Student: The target is a leucine-rich repeat (LRR)-containing protein from Cyanophyceae, with this sequence: MKLSLVATTIFTLTLGFYTPKVTAAPIKTPKTFKEWCQQKASLSKETRRTVEALLNVAKTRNCSQANQTLTKLTSLDLGENEISDIKPLSNLTNLTTLYLRENQISDIKPLSNLTKLTSLDLWENQISDIKPLSNLTKLTSLYLGGNKISDIKPLSNLTNLTFLDLEGNQISDIKPLSNLTNLTTLYLRENKISDIKPLSNLTNLTFLDLSGNQISDIKPLSNLTNLTSLDLAKNPLIVKQCPLKPESICKF

The starting minibinder is: MTELERQKFTAHIYWLKRSIKRVMAAAGPEAAKEIFEEGSKAIKAIEESLDTTGMEEFVERVTDDPELKKNLEDALESMEEFLEKLK

Co-folded model of the target and the binder:
């Protein structure tokens, strides 16, 4: 074998070892607020908005200090912040109360691990998929009004709910509510509901708003004797007769 | 204020805020009537849940909760802005 061929081979192999190609490492998905904060310059505009809002809550620009403050919080209010990406919230697992009202949120997967939540306010967002809520079994209060929800099966195991707001969605099938027997207050106004038999066993209800639906038969409500307010306005009722006494409970 | 009263109050304020937003998008005499009807129902439901008789007592009862007070003030401000557009 000629010496020049051996030298060329060694030179080629050694250049490969001493001139490593700079490859763009995949951007690792952050798992903690500290990591989201440290990567802030490389985040999308939407994700940065959430990181900045959280830094303002923590009252520091230091990512480690902010993470220490934020991860100890039990209550957080981010309402009215033009937020759409909530991935930076995903490790705030000590939260029991979270206000996210009046944002631009559609993806709520980041909430699925916040299993200490007892009160969650998602009013007036752009949510359609609520599967991420299915494991939040400590919820007692849930605001979902003014979203784009049609499938509420994920709510069927949230049996600790006493308060539920589903106003102004696209719901027609309310069978998932039939086991939520701790409900005392239920807002279903401005949906697409016609069959209300699933409500017949919710005997702890004191307030029920069914206005602005497609209900014709209200006999399923006749056992809800704890109701003090029942709004049935703007429904195609066959008979406008209150199924409960006194008749002043009902609004038509 | 009890937790139940606070929850009902919040939901009724949200109802009022949504009604105002919808009517501001629709503009016109029929829209203004709808706002007053929805606003009147929401305020009456809040009064009933707080066992109050009139707006002054109602506002006094909610001042103990800064978040509820802000939400109500925002809703009323939105209603006033809409009414100015109808002039």
């Amino acid at each position: 074998m000629k010496l020049s061929l051996v030298a060329t081979t060694i030179f080629t192999l050694t250049l490969g070892f001493y001139t490593p190609k700079v490859t763009a490492a995949p951007i690792k998905t952050p798992k903690t607020f500290k990591e989201w904060c440290q990567q802030k310059a490389s985040l999308s505009k939407e994700t940065r908005r959430t990181v900045e809002a959280l830094l303002n809550v923590a009252k520091t620009r230091n990512c480690s200090q902010a993470n220490q403050t934020l991860t100890k919080l039990t209550s957080l209010d981010l309402g009215e912040n033009e937020i759409s990406d909530i991935k930076p919230l995903s490790n705030l697992t000590n939260l029991t109360t979270l206000y996210l009202r009046e944002n631009q949120i559609s993806d709520i997967k980041p909430l699925s691990n916040l299993t200490k939540l007892t009160s969650l306010d998602l009013w007036e967002n752009q949510i359609s998929d609520i599967k991420p809520l299915s494991n939040l079994t400590k919820l007692t209060s849930l605001y979902l009004g003014g979203n784009k929800i049609s499938d509420i099966k994920p709510l069927s195991n949230l049996t600790n709910l006493t308060f539920l707001d589903l106003e102004g969605n696209q719901i027609s099938d309310i069978k998932p509510l039939s086991n939520l027997t701790n409900l005392t207050t239920l807002y279903l106004r401005e949906n697409k509901i016609s069959d209300i038999k699933p409500l017949s066993n919710l005997t702890n209800l004191t307030f029920l708003d069914l206005s602005g639906n497609q209900i014709s038969d209200i006999k399923p409500l006749s056992n809800l004797t704890n109701l003090t307010s029942l709004d049935l306005a703007k429904n195609p009722l066959i008979v406008k007769q209150c199924p409960l006494k006194p008749e002043s409970i009902c609004k038509f | 204020m009890t937790e139940l009263e606070r929850q009902k109050f919040t939901a009724h304020i949200y109802w009022l805020k949504r009604s105002i937003k919808r009517v501001m998008a629709a503009a016109g005499p029929e829209a203004a009537k709808e706002i007053f009807e929805e606003g009147s129902k929401a305020i009456k439901a809040i009064e009933e849940s707080l066992d109050t008789t009139g707006m002054e007592e109602f506002v006094e009862r909610v001042t103990d909760d800064p978040e509820l007070k802000k939400n109500l003030e925002d809703a009323l401000e939105s209603m006033e802005e809409f009414l100015e557009k109808l002039k």

Tutor: Every structure and binding outcome here is computed, and none is measured.

Student: What does the first step, Y14->F/N71->F, do to the binder?

Tutor: Predicted affinity decreases. Binder Y14 lies against target R101, D121, W123 and Y143 and hydrogen bonds to D121, while N71 only grazes the target. Phenylalanine lacks the hydroxyl for that bond, but the variant has no reliable pose, and either substitution could be responsible.

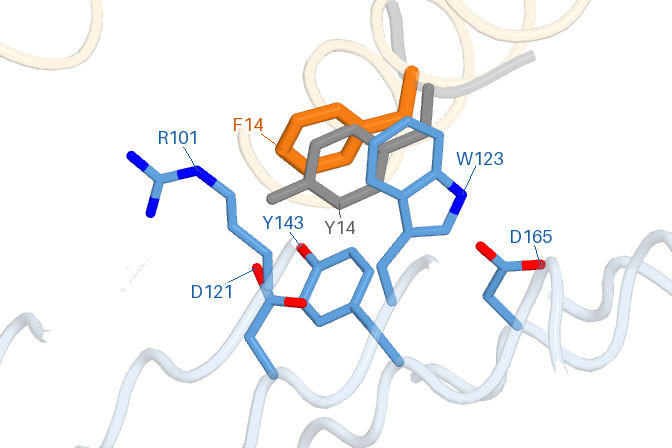
Y14->F overlaid on the earlier pose near target R101, D121, W123 and Y143, with the old side chain gray, the new one orange and target residues blue. In every panel, a dashed line is a polar contact in that particular model; the description keeps to bonds found in a majority of the models.

Student: How about K8->F/E67->Y?

Tutor: Predicted affinity is about unchanged. Binder F8 rests on target F207, as the lysine does. Y67 trades a salt bridge with target R101 for a hydrogen bond to D121 and removes a like-charge pairing with D77. Gains and losses may cancel, and the starting design stays.

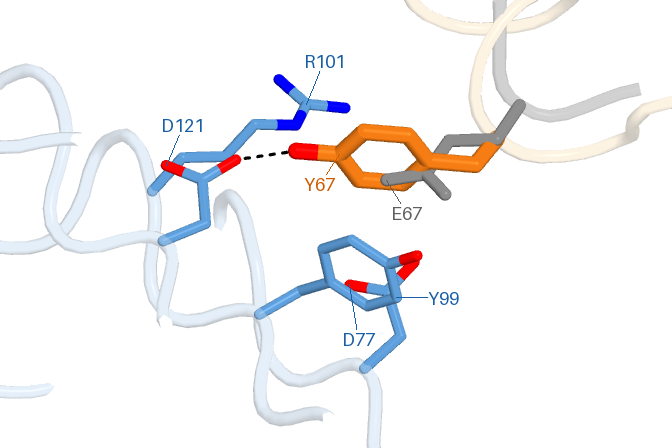
E67->Y beside target D77, Y99, R101 and D121.

Student: And Y14->F/K41->I?

Tutor: This variant is predicted to bind worse, again without a trustworthy pose. Binder K41 has no steady target contact to lose, so suspicion falls on the missing hydroxyl at 14, though the pair doesn't isolate it.

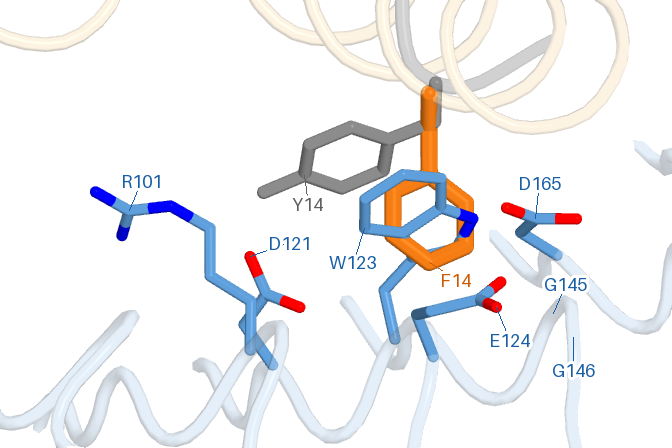
Y14->F overlaid on the earlier pose near target R101, D121 and W123.

Student: What about Y14->L alone?

Tutor: It is expected to reduce affinity, and its placement is uncertain. This time the loss belongs to position 14. Leucine offers neither a flat ring for packing nor a hydrogen bond donor for target D121.

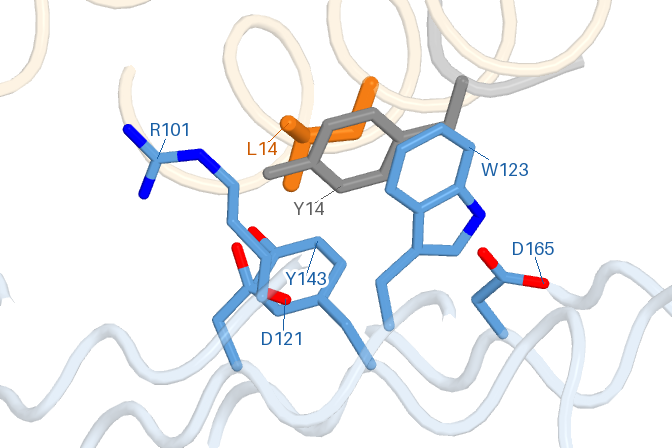
Y14->L among target R101, D121, W123 and Y143.

Student: What happens with Q7->L?

Tutor: Predicted affinity increases. The glutamine packs on target F163, whereas leucine also reaches S141 and Y143, and its backbone hydrogen bonds to Y143. A nonpolar side chain probably suits this aromatic patch better. Binder K21 also gains a salt bridge to target E124. This becomes the best design so far.

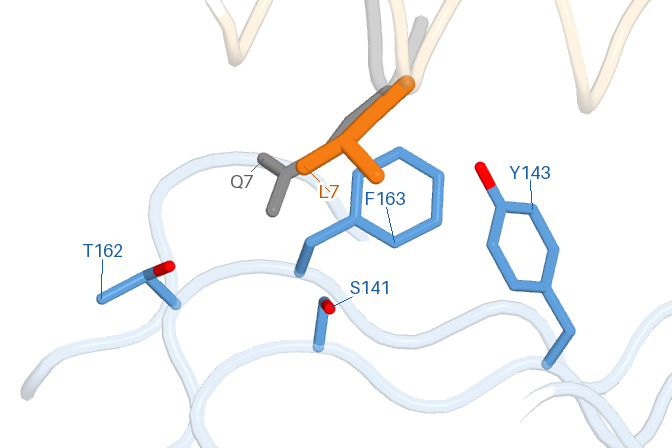
Q7->L next to target S141, Y143 and F163.

Student: Building on that, K44->R/L50->K?

Tutor: The pair is expected to enhance affinity greatly, and both substitutions carry forward. Neither position steadily touches the target, before or after. Elsewhere, binder N71 gains a hydrogen bond and D74 a salt bridge to target K234, while binder H12 loses its hydrogen bond to target Y187. The effect may be indirect, but the contacts don't explain its size or say which substitution matters.

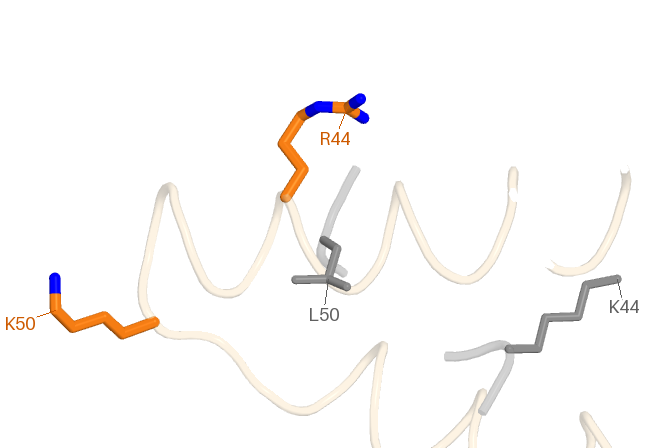
K44->R/L50->K, with the old binder overlaid on the new pose and no target residue close enough to draw.

Student: What comes of K8->M/W15->R?

Tutor: This design is predicted to bind better and becomes the best so far. Binder M8 keeps the lysine's packing on target T185 and F207 without the charge, which may suit that surface. R15 packs on target R189 as the tryptophan does, despite bringing like charges together. Binder R18 loses a salt bridge to target E167, and binder N71 its bond to K234. The contacts give no clear reason for the gain, and neither substitution earns sole credit.

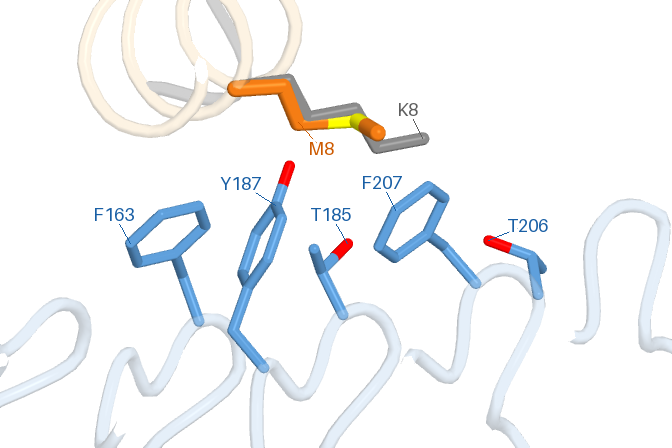
K8->M near target T185, Y187 and F207.

Student: And N71->E?

Tutor: Predicted affinity holds about level. Binder N71 only brushes target R189, E190 and K234. Glutamate forms no salt bridge and sits near the like-charged E190, so the asparagine stays.

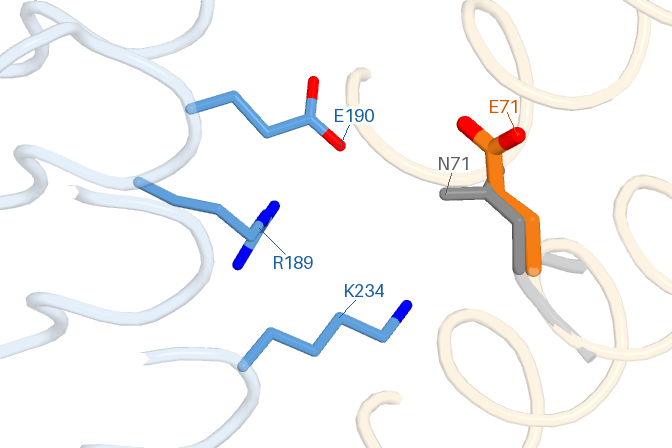
N71->E near target R189, E190 and K234.

Student: What about N71->V instead?

Tutor: It too leaves predicted affinity much the same and isn't kept. Valine makes no lasting target contact, which suggests this position contributes little.

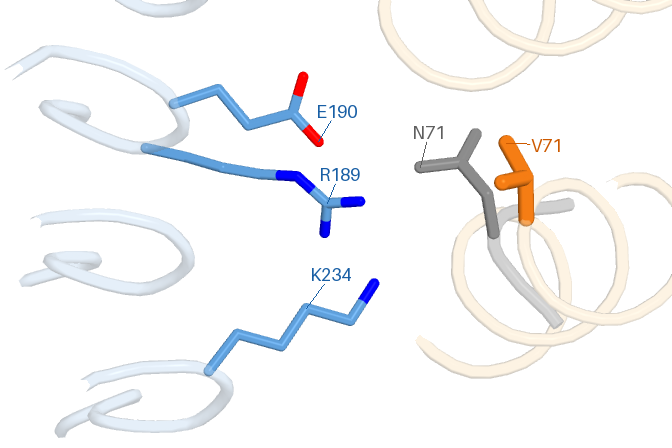
N71->V with target R189, E190 and K234.

Student: How does R18->Q/K21->P fare?

Tutor: It is predicted to bind far worse, with no dependable pose. In the best design so far, binder R18 packs on target W123 and G146 and forms salt bridges with E124 and E190, while binder K21 pairs with E102 and E124. Both positive charges go, and proline may also disrupt the first helix. These effects can't be separated here.

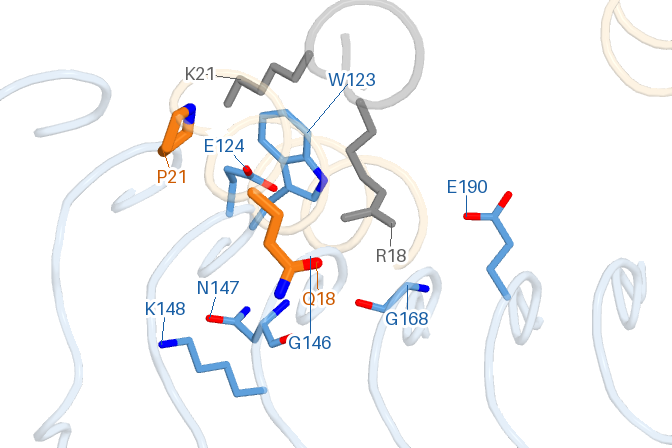
R18->Q/K21->P overlaid on the earlier pose near target W123, E124, G146 and E190.

Student: And K21->V/K85->S?

Tutor: Predicted affinity barely moves, so neither is adopted. Binder V21 gives up the salt bridges to target E102 and E124, and S85 loses only a glancing touch on target T228 and S229. The charge at 21 appears dispensable, perhaps because exposed salt bridges compete with water.

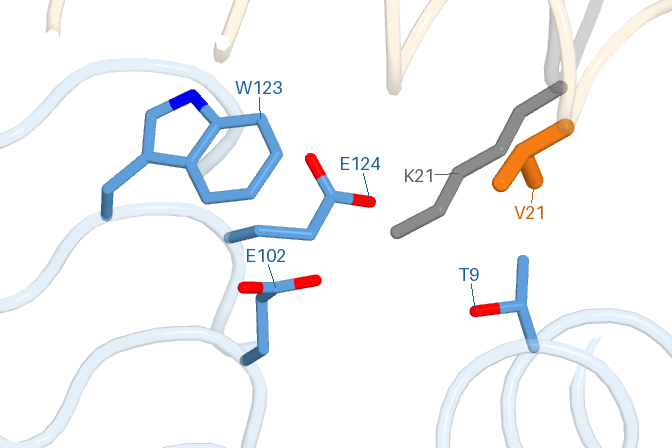
K21->V near target E102, W123 and E124.

Student: What does L7->I do?

Tutor: It is expected to reduce affinity, so leucine stays. Isoleucine keeps the backbone hydrogen bond to target Y143 and the packing on Y143 and F163, but no longer reaches S141. Binder A11 gains contact with F163, yet isoleucine's branching close to the backbone seems to fit less well.

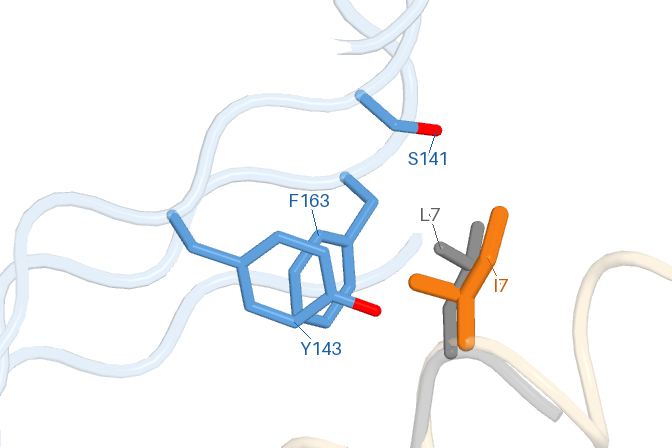
L7->I against target S141, Y143 and F163.

Student: How about K21->R/E77->K?

Tutor: The pair is predicted to bind about as well and isn't carried forward. Binder R21 keeps the salt bridges to target E102 and E124 and adds packing on them and W123. Binder position 77 goes from no steady contact to skimming target K251. More contacts need not mean higher predicted affinity.

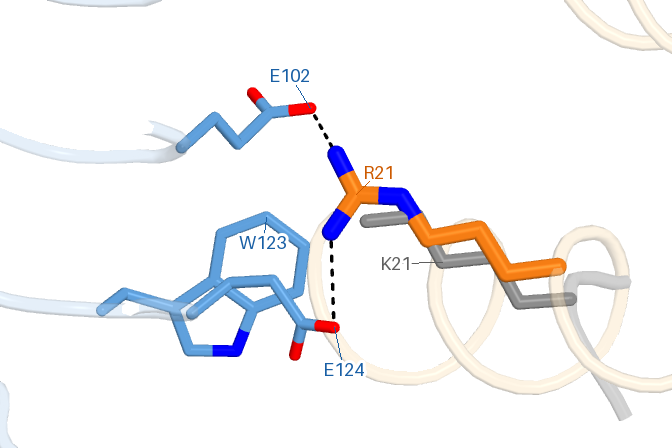
K21->R beside target E102, W123 and E124.

Student: And T10->I/R18->L?

Tutor: Predicted affinity decreases sharply, and no reliable pose emerges. Binder T10 normally rests on target Y143, and leucine at 18 cannot form arginine's salt bridges to target E124 and E190. Both variants lacking R18 fare much worse, which points to that arginine, although each carries another substitution.

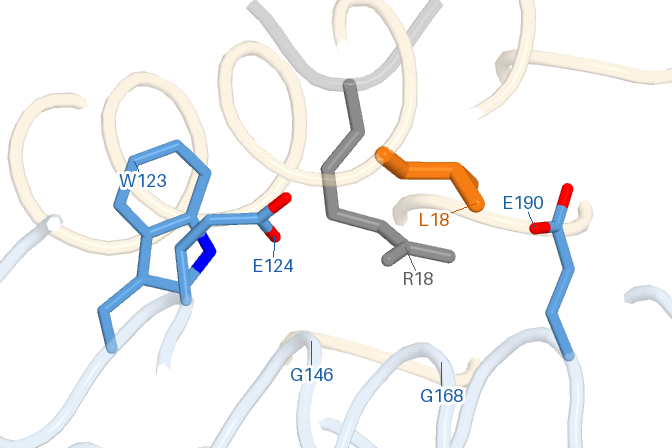
R18->L overlaid on the earlier pose near target W123, E124, G146 and E190.

Student: What about Y14->I/K21->R?

Tutor: This is predicted to bind much worse. Binder I14 still packs on target R101, W123 and Y143 but loses all contact with D121. R21 keeps its salt bridges, binder R18 swaps target E124 for E167, and binder M8 leaves target T185. Since K21->R is tolerated in an earlier pair, losing the tyrosine is the likelier cause.

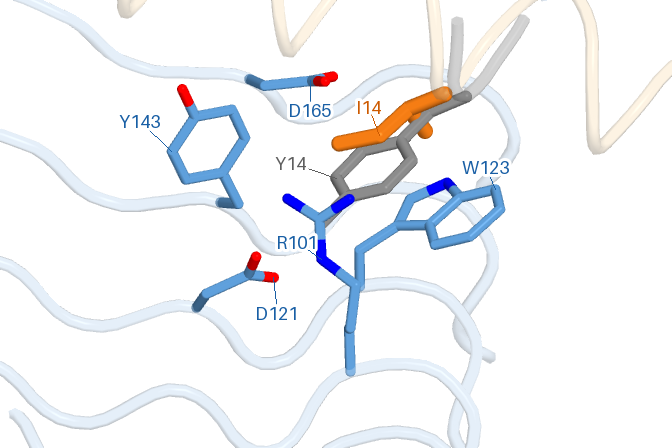
Y14->I among target R101, D121, W123 and Y143.

Student: And K17->M?

Tutor: Predicted affinity is essentially unchanged, and the lysine stays. Methionine loses the salt bridges to target E80 and E102 but keeps the packing on W123, so the charge seems optional here too.

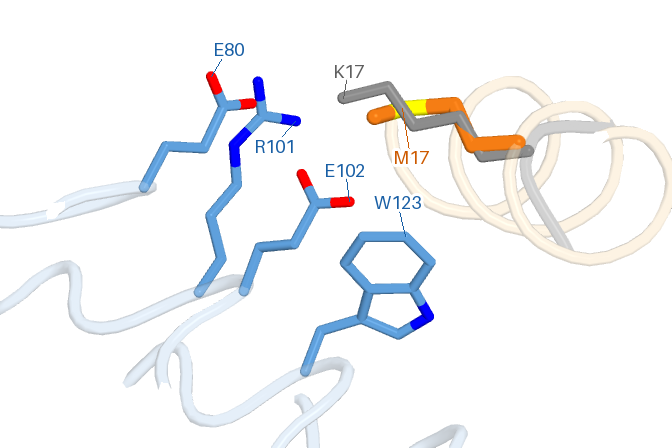
K17->M near target E80, E102 and W123.

Student: Which design is best overall?

Tutor: The one carrying Q7->L/K8->M/W15->R/K44->R/L50->K. It is predicted to bind far better than the start, with a confidently modelled interface. Its sequence is: MTELERLMFTAHIYRLKRSIKRVMAAAGPEAAKEIFEEGSKAIRAIEESKDTTGMEEFVERVTDDPELKKNLEDALESMEEFLEKLK

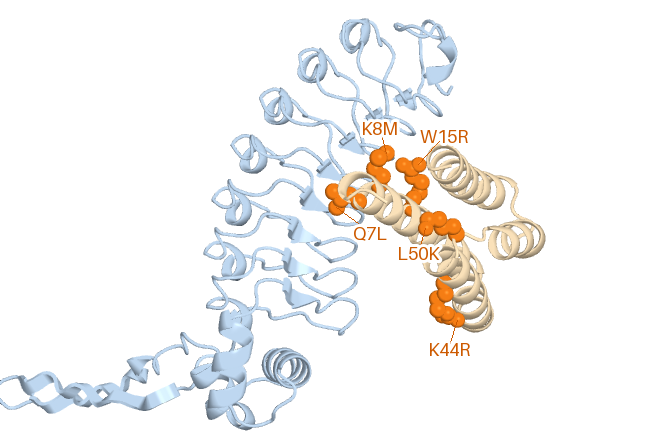
The final complex, with the target pale blue, the binder pale orange and side chains that differ from the start as orange spheres.

Student: So what does this target want from a binder?

Tutor: The predictions favor an interface carried by the binder's first helix. They favor tyrosine at 14, packing among target R101, W123 and Y143 and hydrogen bonding to D121. At 7 they prefer leucine to glutamine or isoleucine against target S141, Y143 and F163. Arginine at 18, lying on target W123 and pairing with E124 and E190, also looks important, though it is never changed alone.

Binder M8 on target T185 and F207 is favored together with R15, as is the pair R44 and K50 away from the interface. Binder D74 and E81 add salt bridges to target K234 and K251, but their worth is untested. Binder positions 17, 21 and 71 tolerate nonpolar replacements without a predicted gain. The predictions argue against replacing Y14 with a purely nonpolar residue, against removing the charge at 18 and, on general chemical grounds as well, against proline within that helix.